# Designing a binder for a DUF1569 domain-containing protein

Target, a DUF1569 domain-containing protein: MAERRTLSFATLDRVMPDVDQLLEGHETLGNWSLGQICNHLATGITGSVDGFPFRTPWIYRKTLGAVRRRRVFQTGRMATGVQLPSRFCPKPGLDARAEAEALRATLRYYAGYQEPLAMHPIFGELTRDEWSRLHAIHCAHHLSFVLPRGSGN

Starting binder: DEPEKFVDFAFKKAETLNSDEEIKEFEKKFFAFLIKYPDYFANEDNPDPDYVKEFFKSMYEFLLQ

Backbone model:
Amino acid sequence: MAERRTLSFATLDRVMPDVDQLLEGHETLGNWSLGQICNHLATGITGSVDGFPFRTPWIYRKTLGAVRRRRVFQTGRMATGVQLPSRFCPKPGLDARAEAEALRATLRYYAGYQEPLAMHPIFGELTRDEWSRLHAIHCAHHLSFVLPRGSGN
Amino acid sequence: DEPEKFVDFAFKKAETLNSDEEIKEFEKKFFAFLIKYPDYFANEDNPDPDYVKEFFKSMYEFLLQ
């Protein structure tokens, strides 16, 4: 059985080189295509700048949100089995190249943004360094399910 | 069954959670409780009880998969 990659990004500028390699040929292990992954990642990064259209209830943020935040930063990994409801998942049929270019643009937007960032809907207020680290962890998590092919598309 | 008691329990229980499995098991109970008392948990961040109920009902149903 093929296994997900062991993947980490020291900085966000390492994300798009990985995606560019995947665009040359890849297979997915999870339920999402590369296009869906790129769309989802771009949505999260945009949310850290522009704000998210939702927040989890205060009691969740103050209890389980805090626990999950602590674990993510301590382990450097996203928890498995924590998925958003289907209405927040990226739509099927998204074009991988188009979504990769949108993600590239979004990462550039994030890097150039100089104002205070938004509150995380689950983790609460994060510093820019925490957001950047979280985005890197989040990108690595989803991209780890996409395997590059050594030959042929 | 009482929102105030569940809040106290949730804060104490959260301190004991040390694995993804423990977190997921408690989340099932947590979300099941939130959908029963949406008015109690609505506030300025989530002022609409229907939103609170429907969002966490969706999360709960997902965790049961």

All structures and outcomes here are computed predictions, not laboratory measurements.

## Candidate 1

Q: Binder Asp20 forms a salt bridge with target Arg71, and Phe30 rests against target Ile59, Tyr60 and Leu64. Does D20E/F30W enhance predicted binding?

A: No, it reduces it, so the starting binder remains the working design. Glu20 pairs with target Arg68 instead, while Trp30 trades target Tyr60 for a hydrogen bond and packing with Thr63. The larger ring may fit poorly, but the two effects cannot be separated.

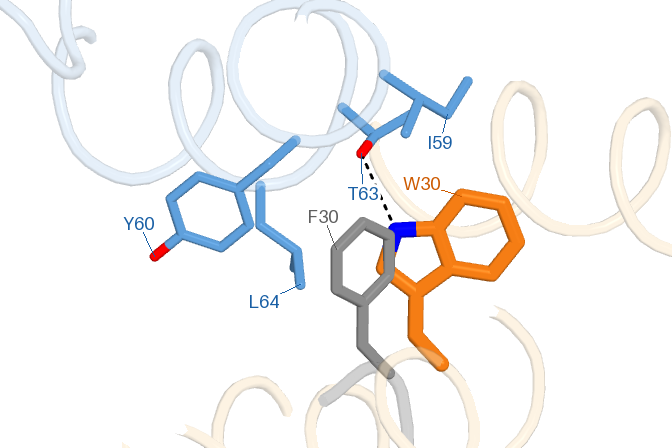
F30W beside target Ile59, Tyr60, Thr63 and Leu64, with the old side chain gray, the new one orange and target residues blue. Throughout, dashed lines are the polar contacts of just the one model drawn; the text counts only contacts that most of the models share.

## Candidate 2

Q: Binder Ile23, in helix 2, touches target Val67, Arg68 and Arg71, and Asn43, in helix 3, touches target Trp58. For predicted binding, is I23W/N43W an upgrade or a downgrade?

A: A downgrade, and it is dropped. Trp23 exchanges target Arg71 for Leu64, and Trp43 moves to target Pro57. Accommodating these bulky rings may explain why the binder shifts.

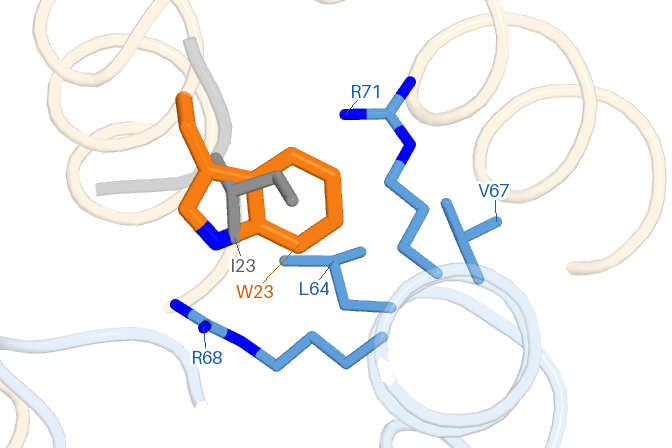
I23W with target Leu64, Val67, Arg68 and Arg71.

## Candidate 3

Q: Binder Val7, in helix 1, contacts target Trp58 and Ile59, and Phe62, in helix 4, contacts target Gln83. Does V7K/F62W leave the target more firmly bound in the model?

A: Yes, more firmly, and this becomes the working design. Lys7 keeps valine's partners, probably through its hydrocarbon stem, while Trp62 only grazes target Pro85. Target Trp58 now packs against binder Phe11 rather than Phe41. These changes do not clearly explain the gain.

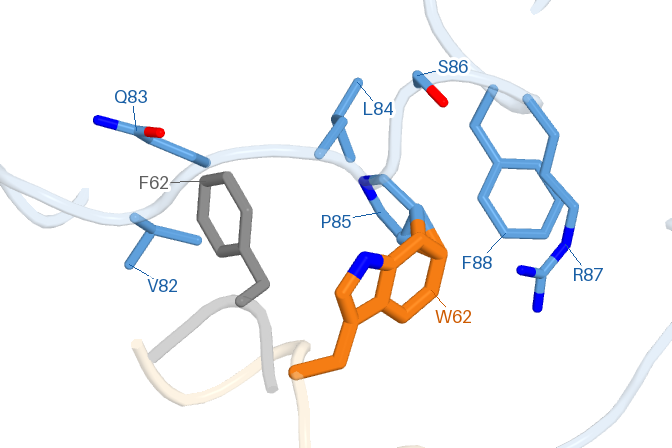
F62W beside the target stretch from Val82 to Phe88.

## Candidate 4

Q: Binder Phe26 touches target Leu64, Phe31 touches target Tyr60, and Glu27 engages both, plus target Arg68. Phe41 meets target Ile59 and the Trp58 backbone. Does F26E/E27Y/F31Y/F41E enhance predicted binding?

A: No, it sharply reduces it and is discarded. The model cannot place this binder reliably, so its contacts are unknown. Putting charges where phenylalanines covered hydrophobic surface is a plausible cause.

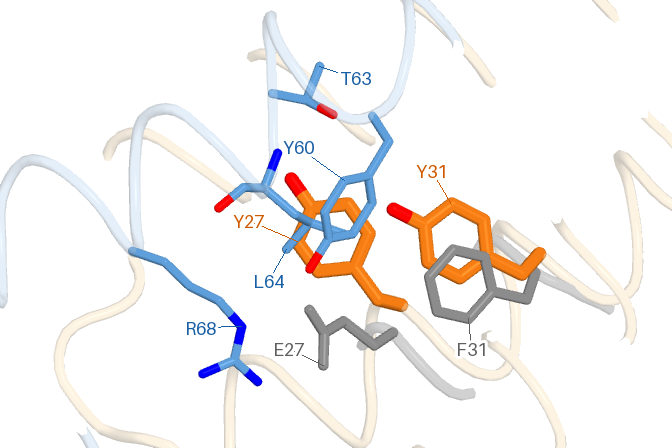
E27Y/F31Y laid onto the earlier pose, with target Tyr60, Thr63, Leu64 and Arg68.

## Candidate 5

Q: Binder Asp20 and Glu27 pair with target Arg71 and Arg68 respectively, Phe41 lies against target Ile59, and Trp62 grazes target Pro85. Is D20N/E27R/F41L/W62R a predicted upgrade or downgrade?

A: A downgrade, so the working design stands. Asn20 still hydrogen-bonds to target Arg71, and Arg62 reaches the target Gly81 backbone, but both salt bridges vanish. The pose shifts, and binder Phe11, Leu34 and Leu41 all leave target Ile59. Uncovering that hydrophobic residue may be costly.

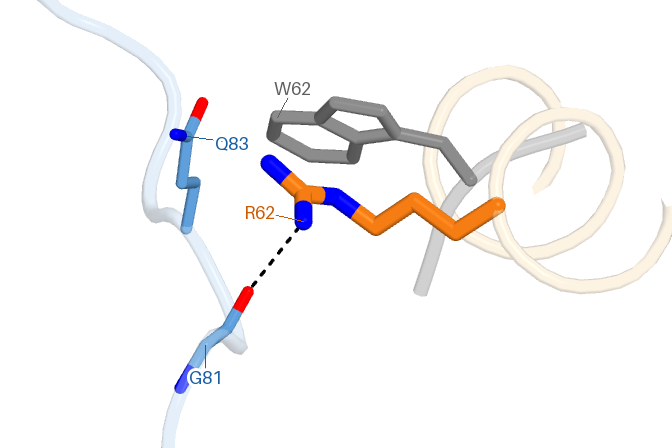
W62R near target Gly81 and Gln83, with the old binder laid onto the new pose.

## Candidate 6

Q: Binder Glu27 touches target Leu64, hydrogen-bonds to Tyr60 and forms a salt bridge with Arg68. Binder Phe56 covers target Pro57 and Ile59. Is the target predicted to be held more firmly with E27Q/F56A?

A: No, about as firmly, and neither mutation is kept. Gln27 retains target Leu64 and hydrogen-bonds to Arg68, while Ala56 makes no lasting contact. The old charge and ring seem dispensable here, though new contacts elsewhere, including binder Leu17 on target Val67, may compensate.

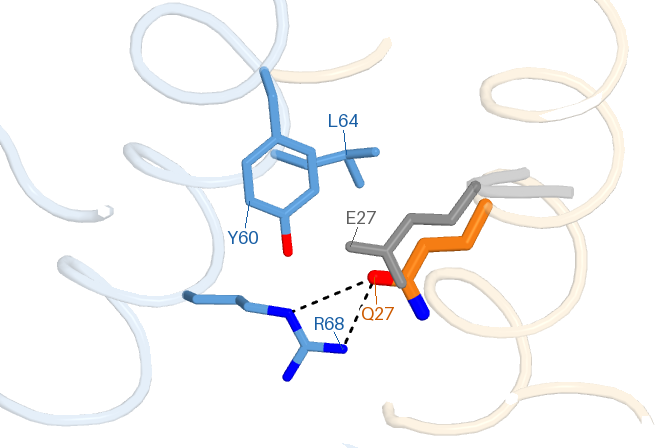
E27Q with target Tyr60, Leu64 and Arg68.

## Candidate 7

Q: Binder Glu15 has no stable partner, and Ser19 skims target Arg71. Phe41 contacts target Trp58 and Ile59, and Phe55 contacts target Thr56 and Pro57. Does E15I/S19F/F41S/F55Y enhance modelled binding?

A: No, it reduces it and is set aside. Ile15 and Phe19 find no steady partners. In a shifted pose, Ser41 touches target Pro57, and Tyr55 touches target Phe54 and Thr56. Binder Phe11 and Leu34 again leave target Ile59, suggesting that Phe41 helps hold this cluster together.

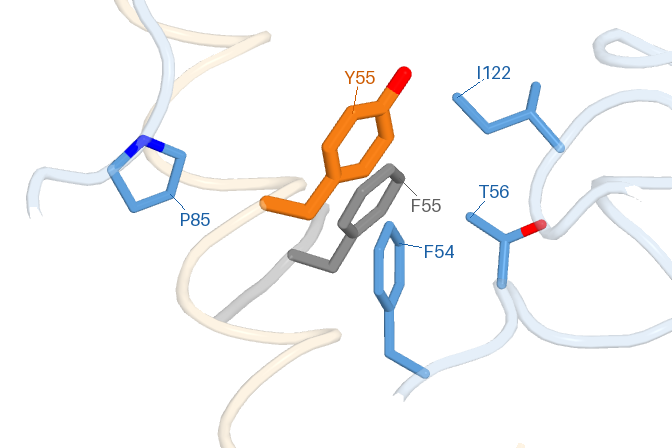
F55Y with target Phe54, Thr56, Pro85 and Ile122, the old binder laid onto the new pose.

## Candidate 8

Q: Binder Phe11 sits among target Trp58, Ile59, Lys62 and Thr63. Binder Ala10, Lys24 and Asn46 lightly touch the target near Thr63, Arg68 and Arg55, respectively. Is A10E/F11Y/K24Y/N46Q an upgrade or a downgrade in predicted binding?

A: A large downgrade, and it goes no further. The binder moves, and Tyr11 keeps only target Ile59 and Thr63. Glu10 and Tyr24 lack stable contacts, though Gln46 hydrogen-bonds to the target Arg55 backbone. Added polarity at positions 10 and 11 may disturb helix 1's packing.

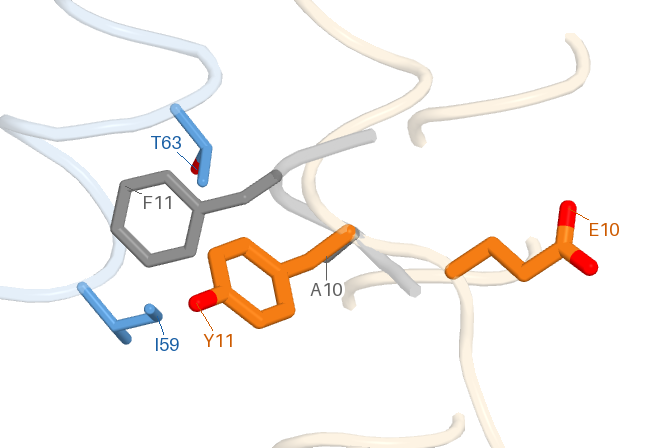
F11Y/A10E with target Ile59 and Thr63, the old binder laid onto the new pose.

## Candidate 9

Q: Binder Ser19 skims target Arg71, Glu27 engages target Tyr60, Leu64 and Arg68, and Phe30 covers target Ile59, Tyr60 and Leu64. Pro47, in a loop, has no steady partner. Does S19D/E27S/F30L/P47E give a firmer predicted hold?

A: Yes, firmer, and all four mutations enter the working design. Asp19 has no lasting contact, Ser27 brushes target Leu64, and Leu30 keeps only that leucine. Glu47 packs against target Pro57 and Trp58 and hydrogen-bonds to the Trp58 backbone. As the binder shifts, its Ala14 and Glu15 backbones bond to target Arg70. Smaller helix 2 side chains may permit this seating, but no mutation can be credited alone.

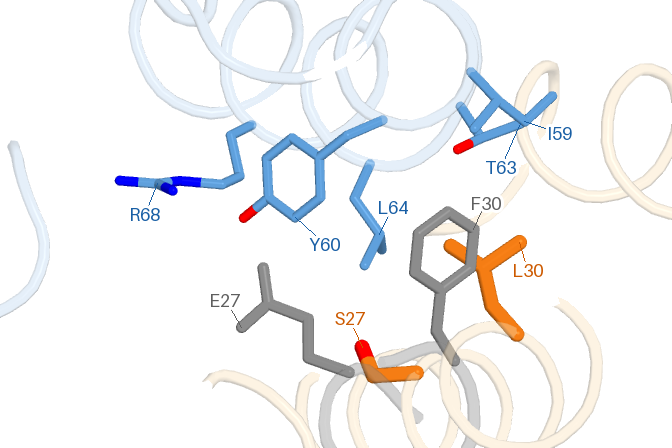
F30L/E27S with target Ile59, Tyr60, Thr63, Leu64 and Arg68.

## Candidate 10

Q: Binder Asp20 pairs with target Arg71. Glu44 and Asp45 flank target Trp58, with Asp45 also bridging to target Arg61. Phe55 covers target Thr56, Pro57 and Tyr60. Does D20E/E44Q/D45K/F55Y enhance predicted binding?

A: No, it is essentially unaltered, and the working design stays. Every new side chain keeps its predecessor's contacts, except that Lys45 loses target Arg61. That salt bridge appears optional, unless binder Asn18's new hydrogen bonding to target Arg71 offsets it.

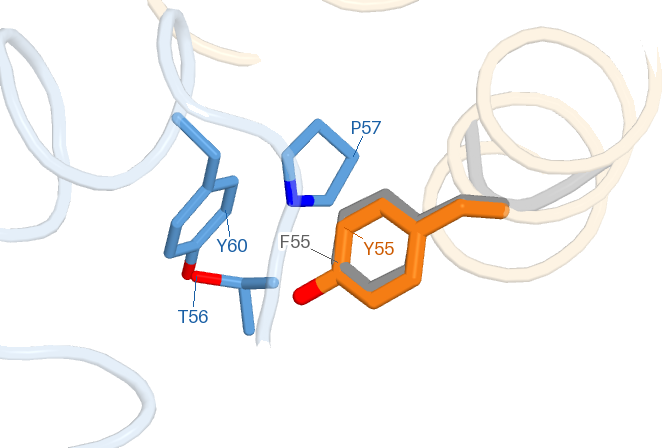
F55Y with target Thr56, Pro57 and Tyr60.

## Candidate 11

Q: Binder Leu17, in a loop, leans on target Val67 while its backbone bonds to Arg70. Binder Trp62 now rests on target Gln83. For modelled binding, is L17Y/W62S an upgrade or a downgrade?

A: A downgrade, so it is left behind. Tyr17 preserves the backbone bond but leaves target Val67, and Ser62 loses target Gln83. Either loss of packing could be responsible.

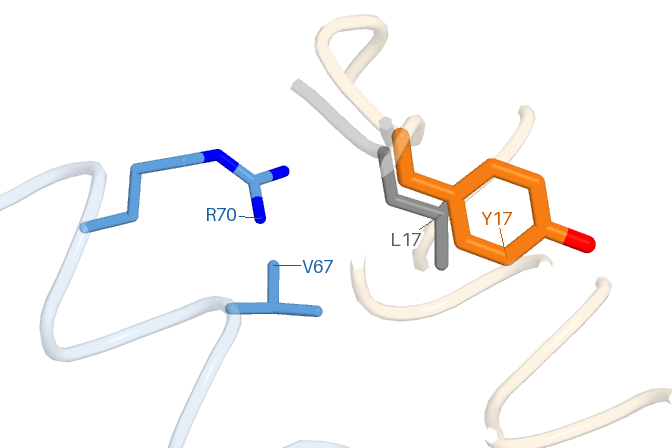
L17Y with target Val67 and Arg70.

## Candidate 12

Q: The backbones of binder Glu15 and Leu17 bond to target Arg70, and Leu17 touches target Val67. Phe26 covers target Thr63 and Leu64, and Phe56 covers target Pro57, Ile59 and Tyr60. Is the target expected to be bound more firmly with E15K/L17M/F26E/F56H?

A: No, far less firmly, and the working design is unchanged. The pose shifts. Met17 keeps leucine's contacts and adds target Leu64, but Lys15 disengages, Glu26 keeps only target Leu64, and His56 only target Pro57. A charge against hydrophobic Leu64 is a likely culprit, consistent with candidate 4.

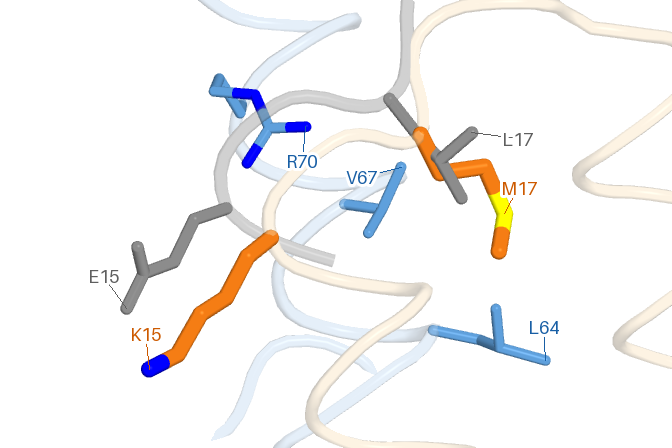
L17M/E15K with target Leu64, Val67 and Arg70.

## Candidate 13

Q: Binder Glu44 touches target Trp58, while Glu47 contacts target Pro57 and Trp58, including the latter's backbone. Does E44K/E47V enhance computed binding?

A: No, it reduces it and is not adopted. Lys44 stays on target Trp58, but Val47 merely brushes target Arg55, and binder Tyr51 lets go of target Arg55 and Pro57. Valine's short, nonpolar side chain probably cannot replace glutamate, though reversing the charge at position 44 may contribute.

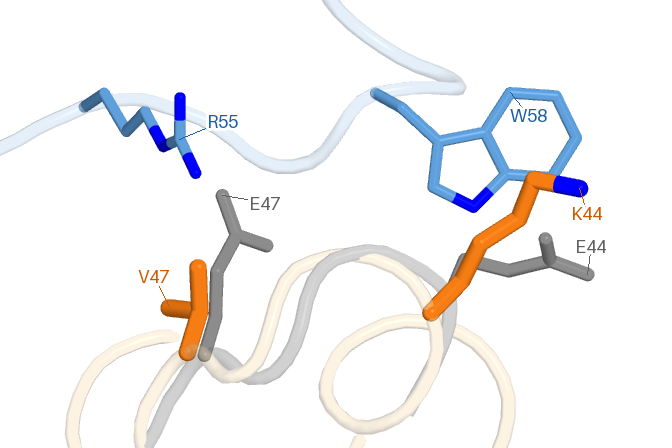
E47V/E44K with target Arg55 and Trp58, the old binder laid onto the new pose.

## Candidate 14

Q: Binder Asp20 pairs with target Arg71, while Phe31, Phe56 and Met59 surround target Tyr60. Is D20Q/F31A/F56E/M59P expected to be an upgrade or a downgrade?

A: A downgrade, and it is dropped. The binder shifts, Gln20 hardly reaches target Arg71, and the other new residues make no stable contact. Stripping the cover from target Tyr60 probably hurts, and proline may disrupt helix 4.

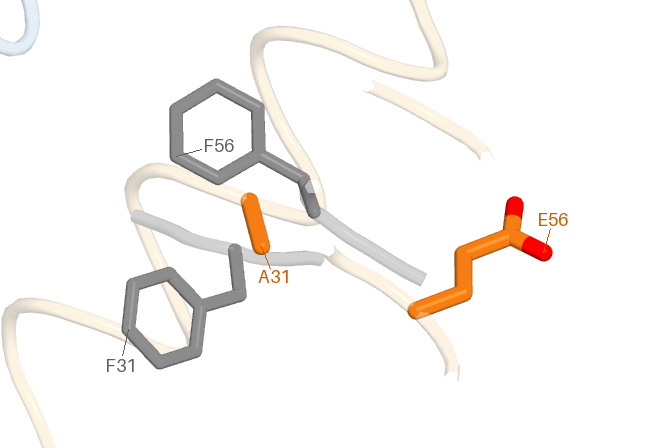
F56E/F31A, with the old binder laid onto the new pose and no target residue close enough to draw.

## Candidate 15

Q: Binder Ala10 grazes target Thr63, Leu17 engages target Val67 and Arg70, Asn18 skims target Arg70, Arg71 and Gln74, and Asp20 pairs with target Arg71. Does A10S/L17E/N18S/D20Q hold the target more firmly in the model?

A: No, much less firmly, so it is discarded. No trustworthy arrangement emerges. Removing both leucine's hydrophobic side chain and aspartate's charge may unseat this end of the binder.

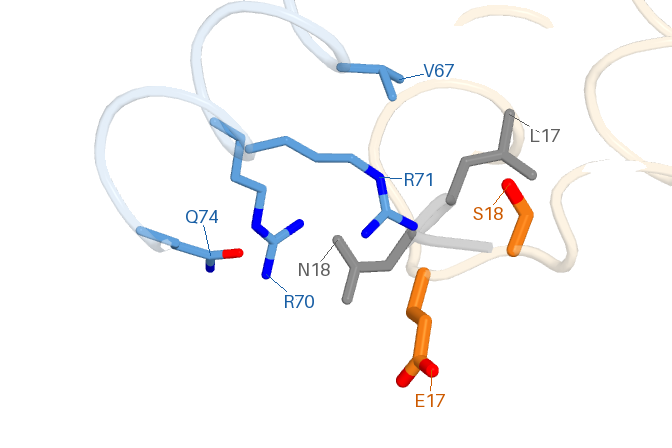
L17E/N18S with target Val67, Arg70, Arg71 and Gln74.

## Candidate 16

Q: Binder Asn18 lightly touches target Arg70, Arg71 and Gln74, and Val52 sits against target Pro57. Does N18E/V52I enhance predicted binding?

A: No, it is about the same, and neither mutation carries forward. Glu18 stays peripheral, forming no salt bridge, while Ile52 keeps target Pro57. Position 52 seems to tolerate a slightly larger hydrophobic residue.

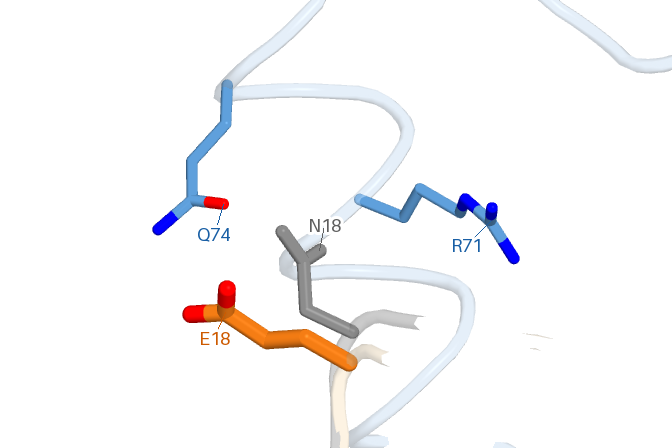
N18E with target Arg71 and Gln74.

## Candidate 17

Q: Binder Phe11 contacts target Trp58, Ile59, Lys62 and Thr63, Asp20 pairs with target Arg71, and Val52 and Phe55 share target Pro57. For predicted binding, is F11N/D20E/V52A/F55Y an upgrade or a downgrade?

A: A large downgrade, leaving the working design in place. Glu20 keeps the salt bridge, but Asn11 retains only target Lys62. The pose shifts, Ala52 leaves target Pro57, and Tyr55 moves to target Phe54, Leu84 and Ile122. Since D20E and F55Y are tolerated in candidate 10, lost hydrophobic bulk at position 11 or 52 is the likelier cause.

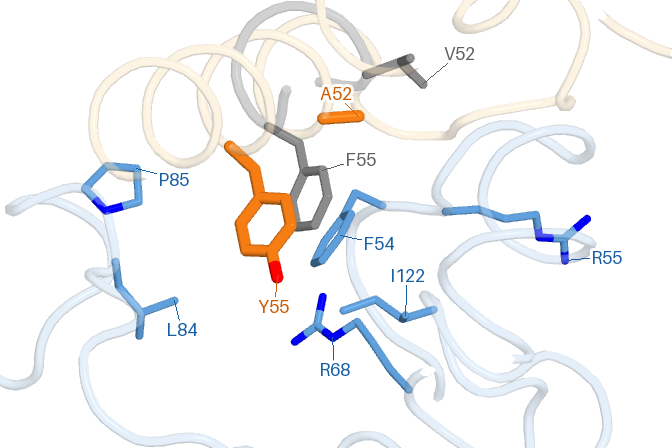
F55Y/V52A near target Phe54, Arg55, Leu84, Pro85 and Ile122, the old binder laid onto the new pose.

## What this target wants from a binder

The best design is candidate 9, carrying V7K/S19D/E27S/F30L/P47E/F62W. It is predicted to bind far better than the starting binder, with a confidently modelled interface.

Final binder: DEPEKFKDFAFKKAETLNDDEEIKEFSKKLFAFLIKYPDYFANEDNEDPDYVKEFFKSMYEWLLQ

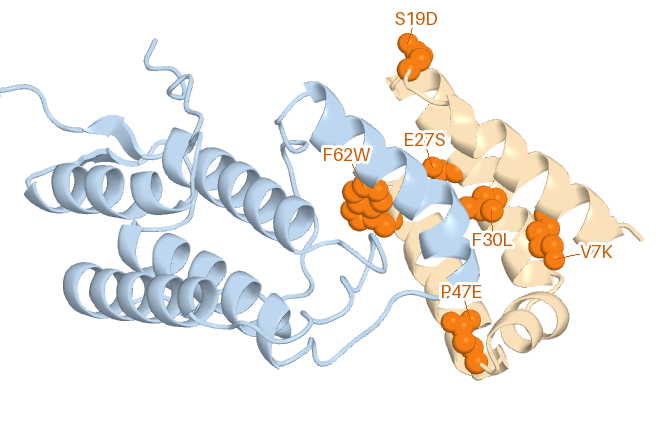
The final complex, with the target pale blue, the binder pale orange and side chains that differ from the start as orange spheres.

The predictions favor hydrophobic cover along the target helix from Trp58 to Val67: binder Phe11 and Phe41 at target Ile59, Phe26 at Thr63 and Leu64, Phe31 at Tyr60, and Leu17 at Val67. Hydrophobic residues at binder positions 52 and 55 cover target Pro57, and Trp62 reaches target Gln83.

Polar contacts flank this core. The model favors an acid at binder position 20 for target Arg71, backbone hydrogen bonds to target Arg70, and Glu47 beside target Trp58. Binder positions 27 and 30 can be as small as serine and leucine, and salt bridges to target Arg61 and Arg68 appear optional.

The predictions argue against more polar residues at binder positions 11, 26 and 41, and against tryptophan at 23 or 30. Because every candidate combines mutations, these preferences remain inferences.